The target is a bacterial PIN toxin. Its binding site combines a largely nonpolar surface between helices, an exposed strand edge and the loops nearby.

Target sequence: MNSHVLDSLVTDYEELIEGLFLPDLNGRHVLAAAIKSGSSAIITFNLDDFPENELIKYGIEALHPDDFVSSQFDLGAGKVCLAAKRQRNSLINPPKTVFEYLDTLAKQQLPKTVSNLREYMDLI

The starting design is a 67-residue minibinder that lays its second helix across the target's helices and pairs its second strand with that edge.

Starting sequence: QNSSSRLVLDPKSFPRYLEKAENEPDSPAFRARLLAIFLYLVAEESGVKAYVIYLEVDEEEEEEEEQ

Computed backbone of the complex, before any changes:
């Protein structure tokens, strides 16, 4: 039985949230989760909720998903293509074609990423 | 204080999602899950660790010009 351990974790998490100075309460929960997990990055579209002057206090940065993926693409396009291929191949009932998969991603504010991936469709 | 409209995931949470990936009708919830898994796989293939993914489920983005 770990109710004391769970209670301690819940209490520490909530007390941590109360000490964070962020514009939005949901952002506080996310930053608290990143701190408790020892993370150095929060990947999110909602960058305005994560001002750098608060995040730097904890050694954490906020990254836009499109910037994150496109920077990895610049370092190694094959790795990003493999990730896309693995995800598309995992979709069943019914499978998605490469076009359908990329169209779904294109709805998620990833213009640089999708533009890059469309040049490598044979590898997805 | 319920963040059910938001998806907050760390790398430890993803192995279960990779085992079962049903293709669903294109919905805001499906798009968010698909993106979260894609980001995770990009991180795994690129050796990026120690991150949290935070995504919003936006049900109204389709209103701009689809009709």
């Amino acid at each position: 039985m770990n109710s004391h351990v769970l209670d301690s974790l819940v209490t520490d998490y909530e007390e941590l949230i109360e000490g964070l100075f962020l514009p939005d309460l949901n952002g506080r929960h996310v930053l608290a989760a990143a701190i408790k997990s020892g993370s150095s990055a929060i990947i999110t579209f909602n960058l305005d909720d994560f001002p750098e002057n608060e995040l730097i206090k904890y050694g954490i940065e906020a990254l836009h998903p499109d910037d994150f993926v496109s920077s990895q693409f610049d370092l190694g396009a094959g790795k990003v293509c493999l990730a896309a291929k693995r995800q598309r191949n995992s979709l069943i009932n019914p499978p998605k074609t490469v076009f359908e998969y990329l169209d779904t991603l294109a709805k998620q504010q990833l213009p640089k990423t999708v533009s890059n991936l469309r040049e490598y469709m044979d590898l997805i | 204080q319920n963040s059910s409209s938001r998806l907050v995931l760390d790398p430890k949470s993803f192995p279960r999602y990779l085992e079962k990936a049903e293709n669903e009708p294109d919905s805001p919830a499906f798009r968010a899950r698909l993106l979260a898994i894609f980001l995770y796989l990009v991180a795994e293939e690129s050796g990026v660790k120690a991150y949290v993914i935070y995504l919003e489920v936006d049900e109204e983005e389709e209103e701009e010009e689809e009709q």

Every structure and binding outcome here is computed, not measured. Each step mutates the template, the best design so far, and only a predicted gain is carried forward. Positions always refer to the binder, while residues written like A34 belong to the target.

What follows from Y to A at position 40 and V to L at position 52?

The pair gives a predicted gain and becomes the template. Position 40 has no lasting contact before or after. At 52, leucine keeps valine's backbone hydrogen bonds to A41 and I43 and reaches A33 as well as A34. The longer side chain may fill this nonpolar patch better, though neither mutation is tested alone.

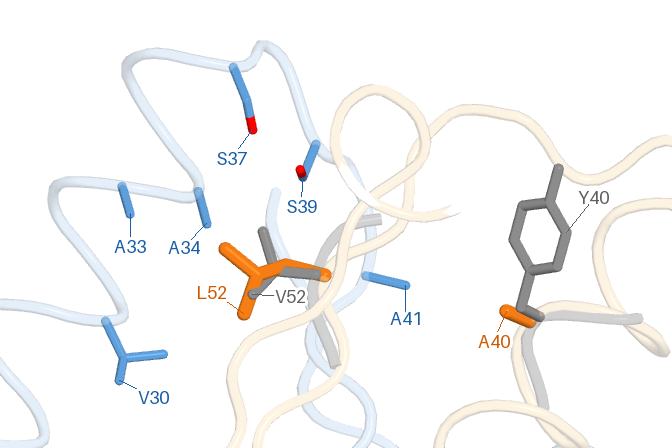
Leucine 52 and alanine 40, with old side chains gray, new ones orange and target residues, including A33 and A34, blue. Throughout, dashed lines are the polar contacts of just the one model drawn; a bond that most other predictions lack is treated as absent in the text.

How does the template respond to L to T at position 35, I to V at position 37 and E to P at position 56?

It becomes less likely to bind, by the model. Threonine 35 hydrogen-bonds to Q108 but gives up leucine's contact with L110. Valine 37 still meets Q87, while proline 56 loses the hydrogen bond to N46. The new polar bond may not repay those losses.

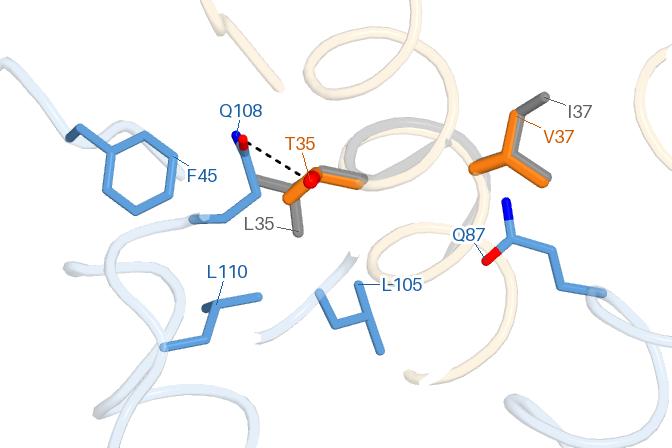
Threonine 35 and valine 37, with target F45, Q87, Q108 and L110.

What about L to F at position 39 and E to A at position 45?

The prediction is essentially unchanged. Phenylalanine 39 keeps P65 and trades I43 for F45, V69 and L110. Alanine 45 loses glutamate's salt bridge to R86 and its contacts with L82 and A83. The two effects may cancel.

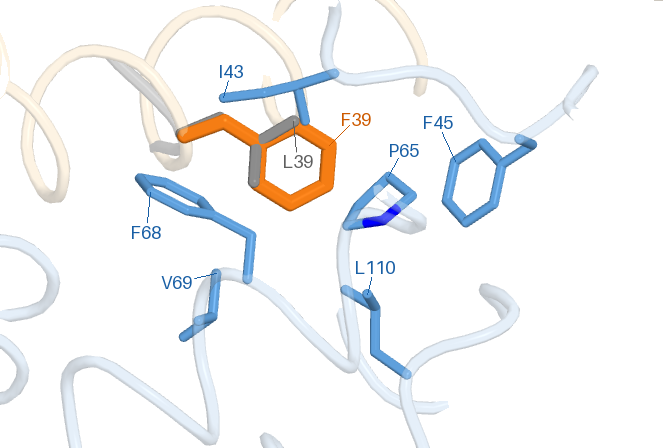
Phenylalanine 39, with target F45, P65, V69 and L110.

What comes of L to A at position 18, L to K at position 35 and E to T at position 45?

The result is a predicted loss. Position 18 only grazes R86 beforehand. Lysine 35 keeps leucine's neighbors but puts a charge beside nonpolar F45 and L110. Threonine 45 bonds to the K79 backbone and gives up the R86 salt bridge. Either could be costly.

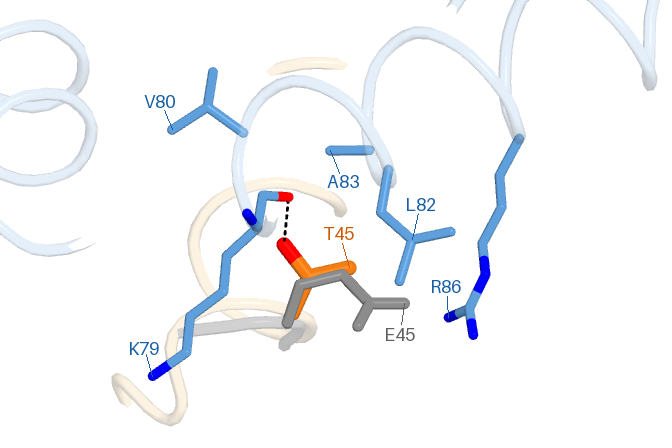
Threonine 45, with target K79, A83 and R86.

What happens with L to E at position 41, A to K at position 43 and Y to F at position 54?

The predicted loss is large, and the model cannot place the binder reliably. In the template, leucine 41 rests against A83, R86 and Q87, alanine 43 lies near F68, and tyrosine 54 meets V30, T44, N46 and F50. Burying new charges or removing the hydroxyl could hurt, but there are no dependable new contacts to consult.

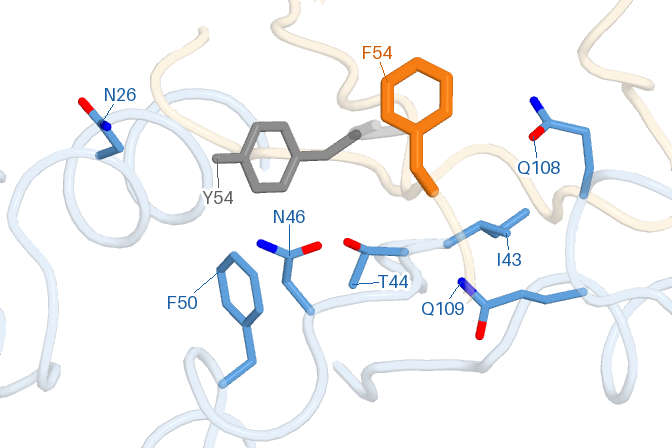
Phenylalanine 54 overlaid on the template's pose, with target T44, N46 and F50.

How do L to F at position 52 and Y to L at position 54 fare?

By the model, binding is less likely. Phenylalanine 52 leaves A33 and A34 for I43 and F68, and leucine 54 makes only glancing contacts. Both lose their backbone hydrogen bonds, suggesting that strand pairing depends on side chains fitting too.

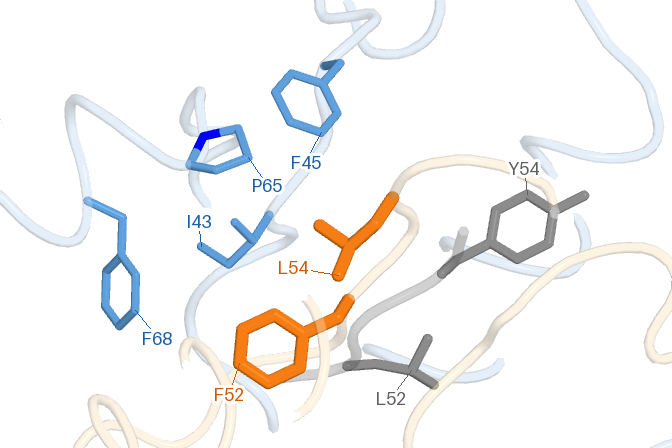
Phenylalanine 52 and leucine 54, with target I43, F45 and F68 and the template overlaid on the new pose.

Where do L to E at position 39 and Y to L at position 51 lead?

They lead to a large predicted loss and a different pose. Position 39 loses I43 and P65, and position 51 loses its backbone bond to S39. A carboxylate is plausibly unwelcome on the nonpolar surface that leucine 39 covers, although its effect is not isolated.

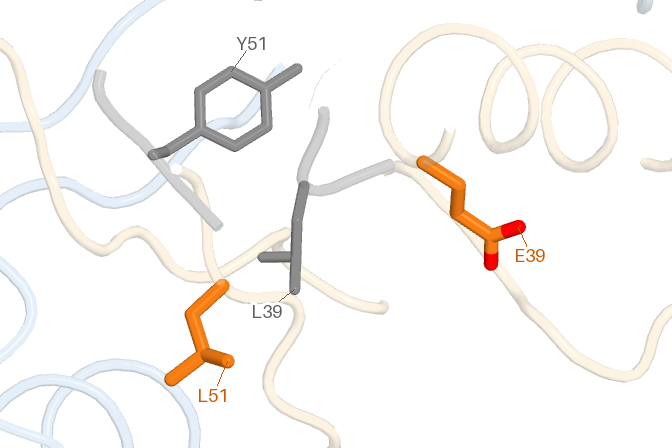
Glutamate 39 and leucine 51, with the template overlaid on the new pose and no target residue near enough to draw.

What is the effect of F to Y at position 30, L to H at position 34 and F to L at position 38?

This step brings a predicted loss, with a shifted pose. Phenylalanine 38 spans V69, A83, A84, L105 and T113, whereas leucine reaches only L105. Histidine 34 brings polarity among leucine's former neighbors, and tyrosine 30 loosens contact with L91 and K96. An underfilled pocket at 38 is one plausible cause.

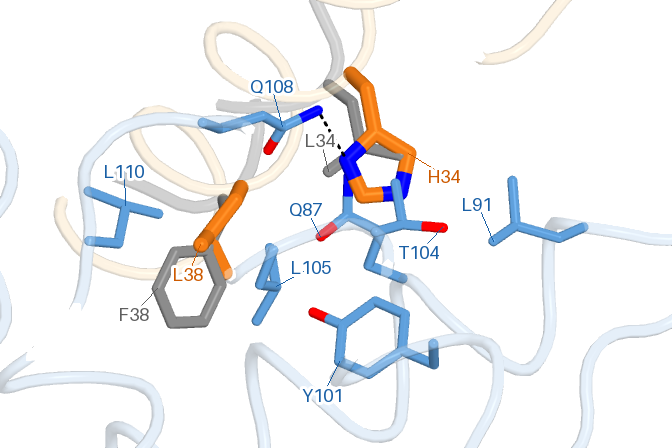
Leucine 38 and histidine 34, with target Q87, Y101 and L105.

What follows from E to K at position 22, V to I at position 48 and A to R at position 50?

The design is more likely to bind, by the model, and becomes the template. Arginine 50 retains the backbone bonds to S40 and A41, adding contact with S40 and a hydrogen bond to the G38 backbone. Isoleucine 48 stays against F68, and lysine 22 only skims the loop around L91. A better anchored strand entrance may help, but the credit belongs to the set.

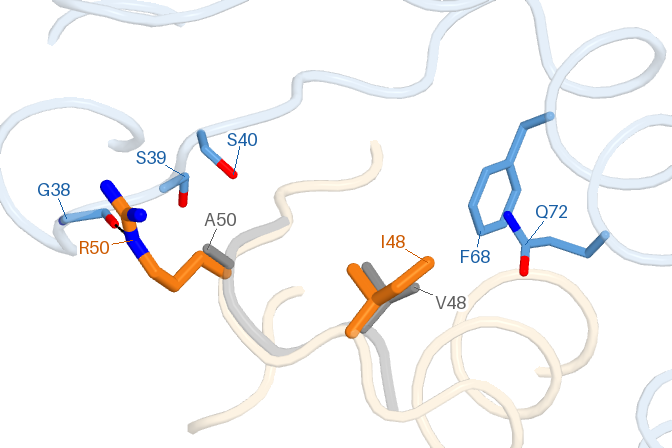
Arginine 50 and isoleucine 48, with target G38, S40 and F68.

What about V to Y at position 42, R to T at position 50 and Y to T at position 51?

A large predicted loss results. Threonine 50 loses the bonds to G38 and A41, and threonine 51 exchanges its S39 bond for contact with I43. Tyrosine 42 adds K79 but may crowd the space valine fills among F68, V69, Q72 and V80.

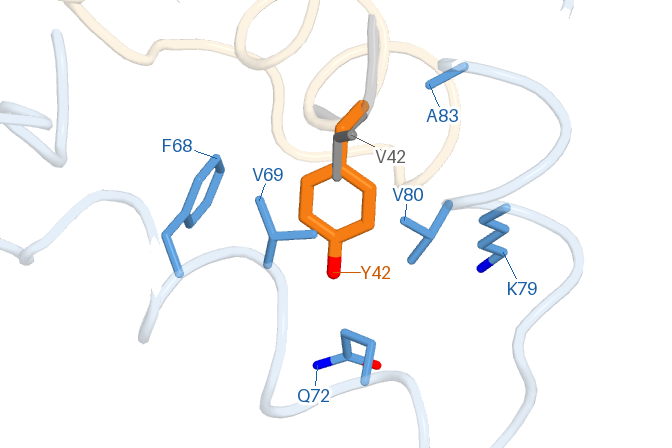
Tyrosine 42, with target F68, V69, Q72 and V80.

How do L to N at position 34, Y to E at position 51 and Y to I at position 54 fare?

The model finds binding far less likely. Asparagine 34 keeps the backbone bond to Q87 but loses leucine's packing against Q87, Y101, T104 and L105. Glutamate 51 still bonds to S39. The pose shifts, and isoleucine 54 takes the partners of position 52, suggesting that the strand slips out of register.

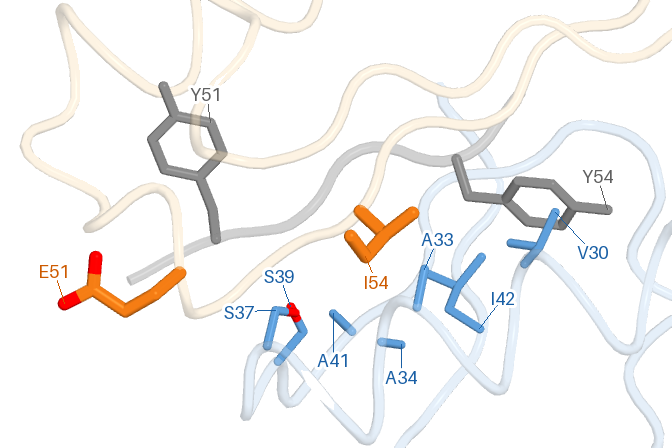
Isoleucine 54 and glutamate 51, with target A33, A34 and S39 and the template overlaid on the new pose.

What comes of F to Y at position 30, Y to W at position 54 and E to Q at position 56?

Together they cause a large predicted loss. Tryptophan 54 keeps tyrosine's partners and adds N26, and glutamine 56 still bonds to N46. Position 30 loses T104, and position 34 loses Y101. Such modest changes do not explain the size of the loss.

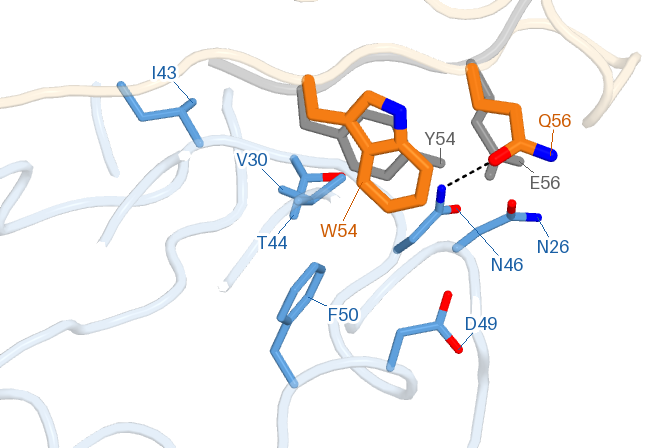
Tryptophan 54 and glutamine 56, with target N26, N46 and F50.

What happens with D to E at position 26 and F to Y at position 38?

Predicted binding holds level, so the template stays. Glutamate 26 keeps the K107 salt bridge, adds another to K96 and hydrogen-bonds to T104. Tyrosine 38 loses T113 but bonds to the V80 backbone, which may help the pocket accommodate its hydroxyl.

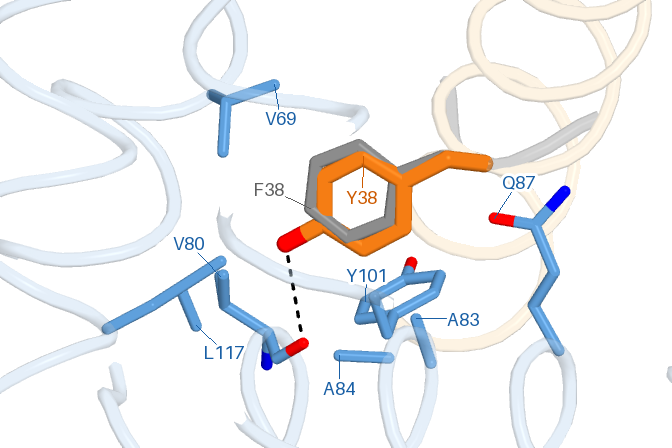
Tyrosine 38, with target V69, V80, A83 and A84.

And if F to Y at position 38 comes with A to N at position 21 and N to F at position 23?

This combination is a predicted loss. Tyrosine 38 behaves as before, and position 21 remains marginal. Phenylalanine 23 touches only N93, losing asparagine's hydrogen bonds to I92, P94 and K96. That casts suspicion on the loop mutations, though glutamate 26 is also absent here.

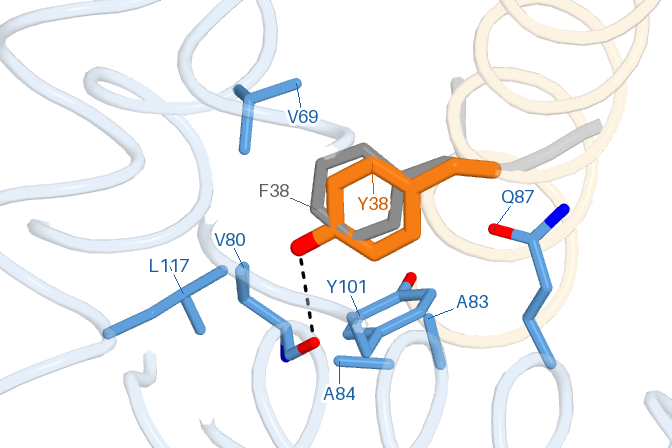
Tyrosine 38 in this combination, with target V69, V80 and A84.

Where do F to R at position 30 and A to T at position 32 lead?

The model sees little difference. Arginine 30 gives up packing against K96 and T104, and position 32 still just brushes Q108. Position 23 also loses its bonds to I92 and P94, so these particular bonds appear dispensable here.

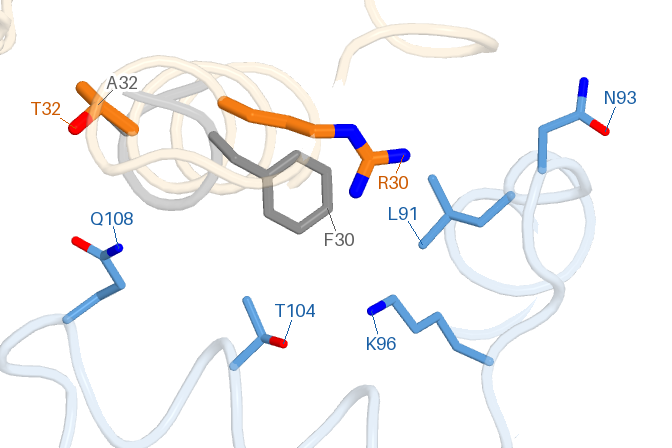
Arginine 30 and threonine 32, with target K96, T104 and Q108.

What is the effect of D to E at position 10 and A to R at position 43?

Binding becomes less likely, by the model. Position 10 has no stable contact either way, and arginine 43, like alanine, only grazes F68. Position 23 loses the same bonds as in the previous step, so the contacts offer no clear explanation.

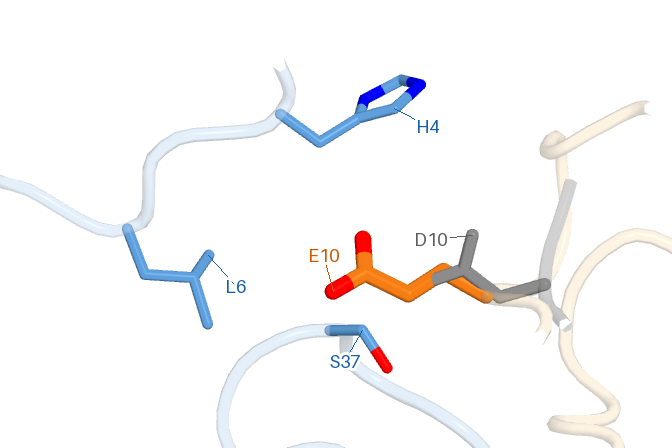
Glutamate 10, with target H4, L6 and S37.

How does the template respond to L to Y at position 35 and L to N at position 39?

It suffers a large predicted loss. Tyrosine 35 keeps leucine's partners and adds P65, while asparagine 39 keeps P65 but loses I43. Phenylalanine at 39 also loses I43, in a step with a level outcome, so polarity at 39 or bulk at 35 seems a likelier cause.

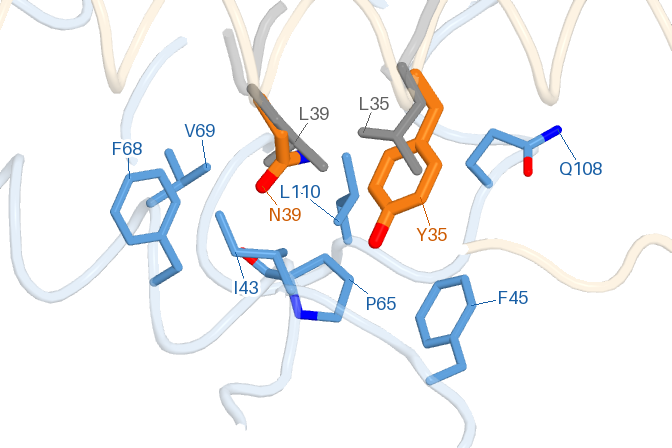
Tyrosine 35 and asparagine 39, with target I43, F45, P65 and L110.

The best design overall is the template from the ninth step, a large predicted gain over the start with a confidently modelled interface. It carries lysine 22, alanine 40, isoleucine 48, arginine 50 and leucine 52.

Final sequence: QNSSSRLVLDPKSFPRYLEKAKNEPDSPAFRARLLAIFLALVAEESGIKRYLIYLEVDEEEEEEEEQ

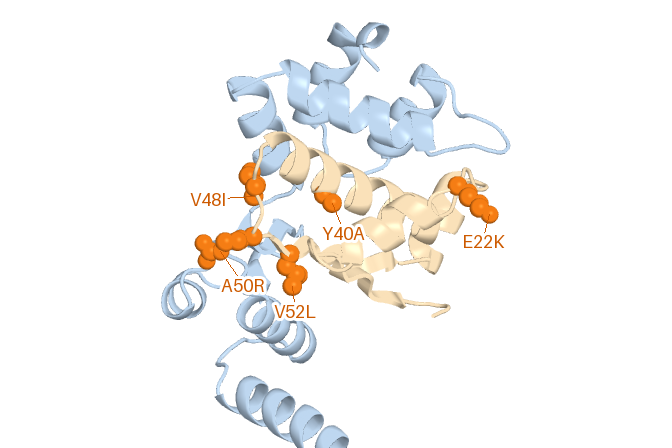
The final complex, with the target pale blue, the binder pale orange and side chains that differ from the start as orange spheres.

The predictions favor a nonpolar helix face: leucines at 34, 35 and 41, an aromatic ring at 38, leucine or possibly phenylalanine at 39, and compact valine at 42. At its edges, acidic residues at 26 and 45 pair with the target's K107 and R86. Along the strand, they favor intact backbone pairing, with arginine 50 reaching G38, leucine 52 covering A33 and A34, and tyrosine 54 beside V30 and F50.

Because the mutations come in groups, these preferences are inferences. On that evidence, the predictions favor avoiding charged or strongly polar residues at 34, 35, 39 and 41, a smaller side chain at 38, bulky ones at 42, 43 and 52, and replacements for tyrosine 54.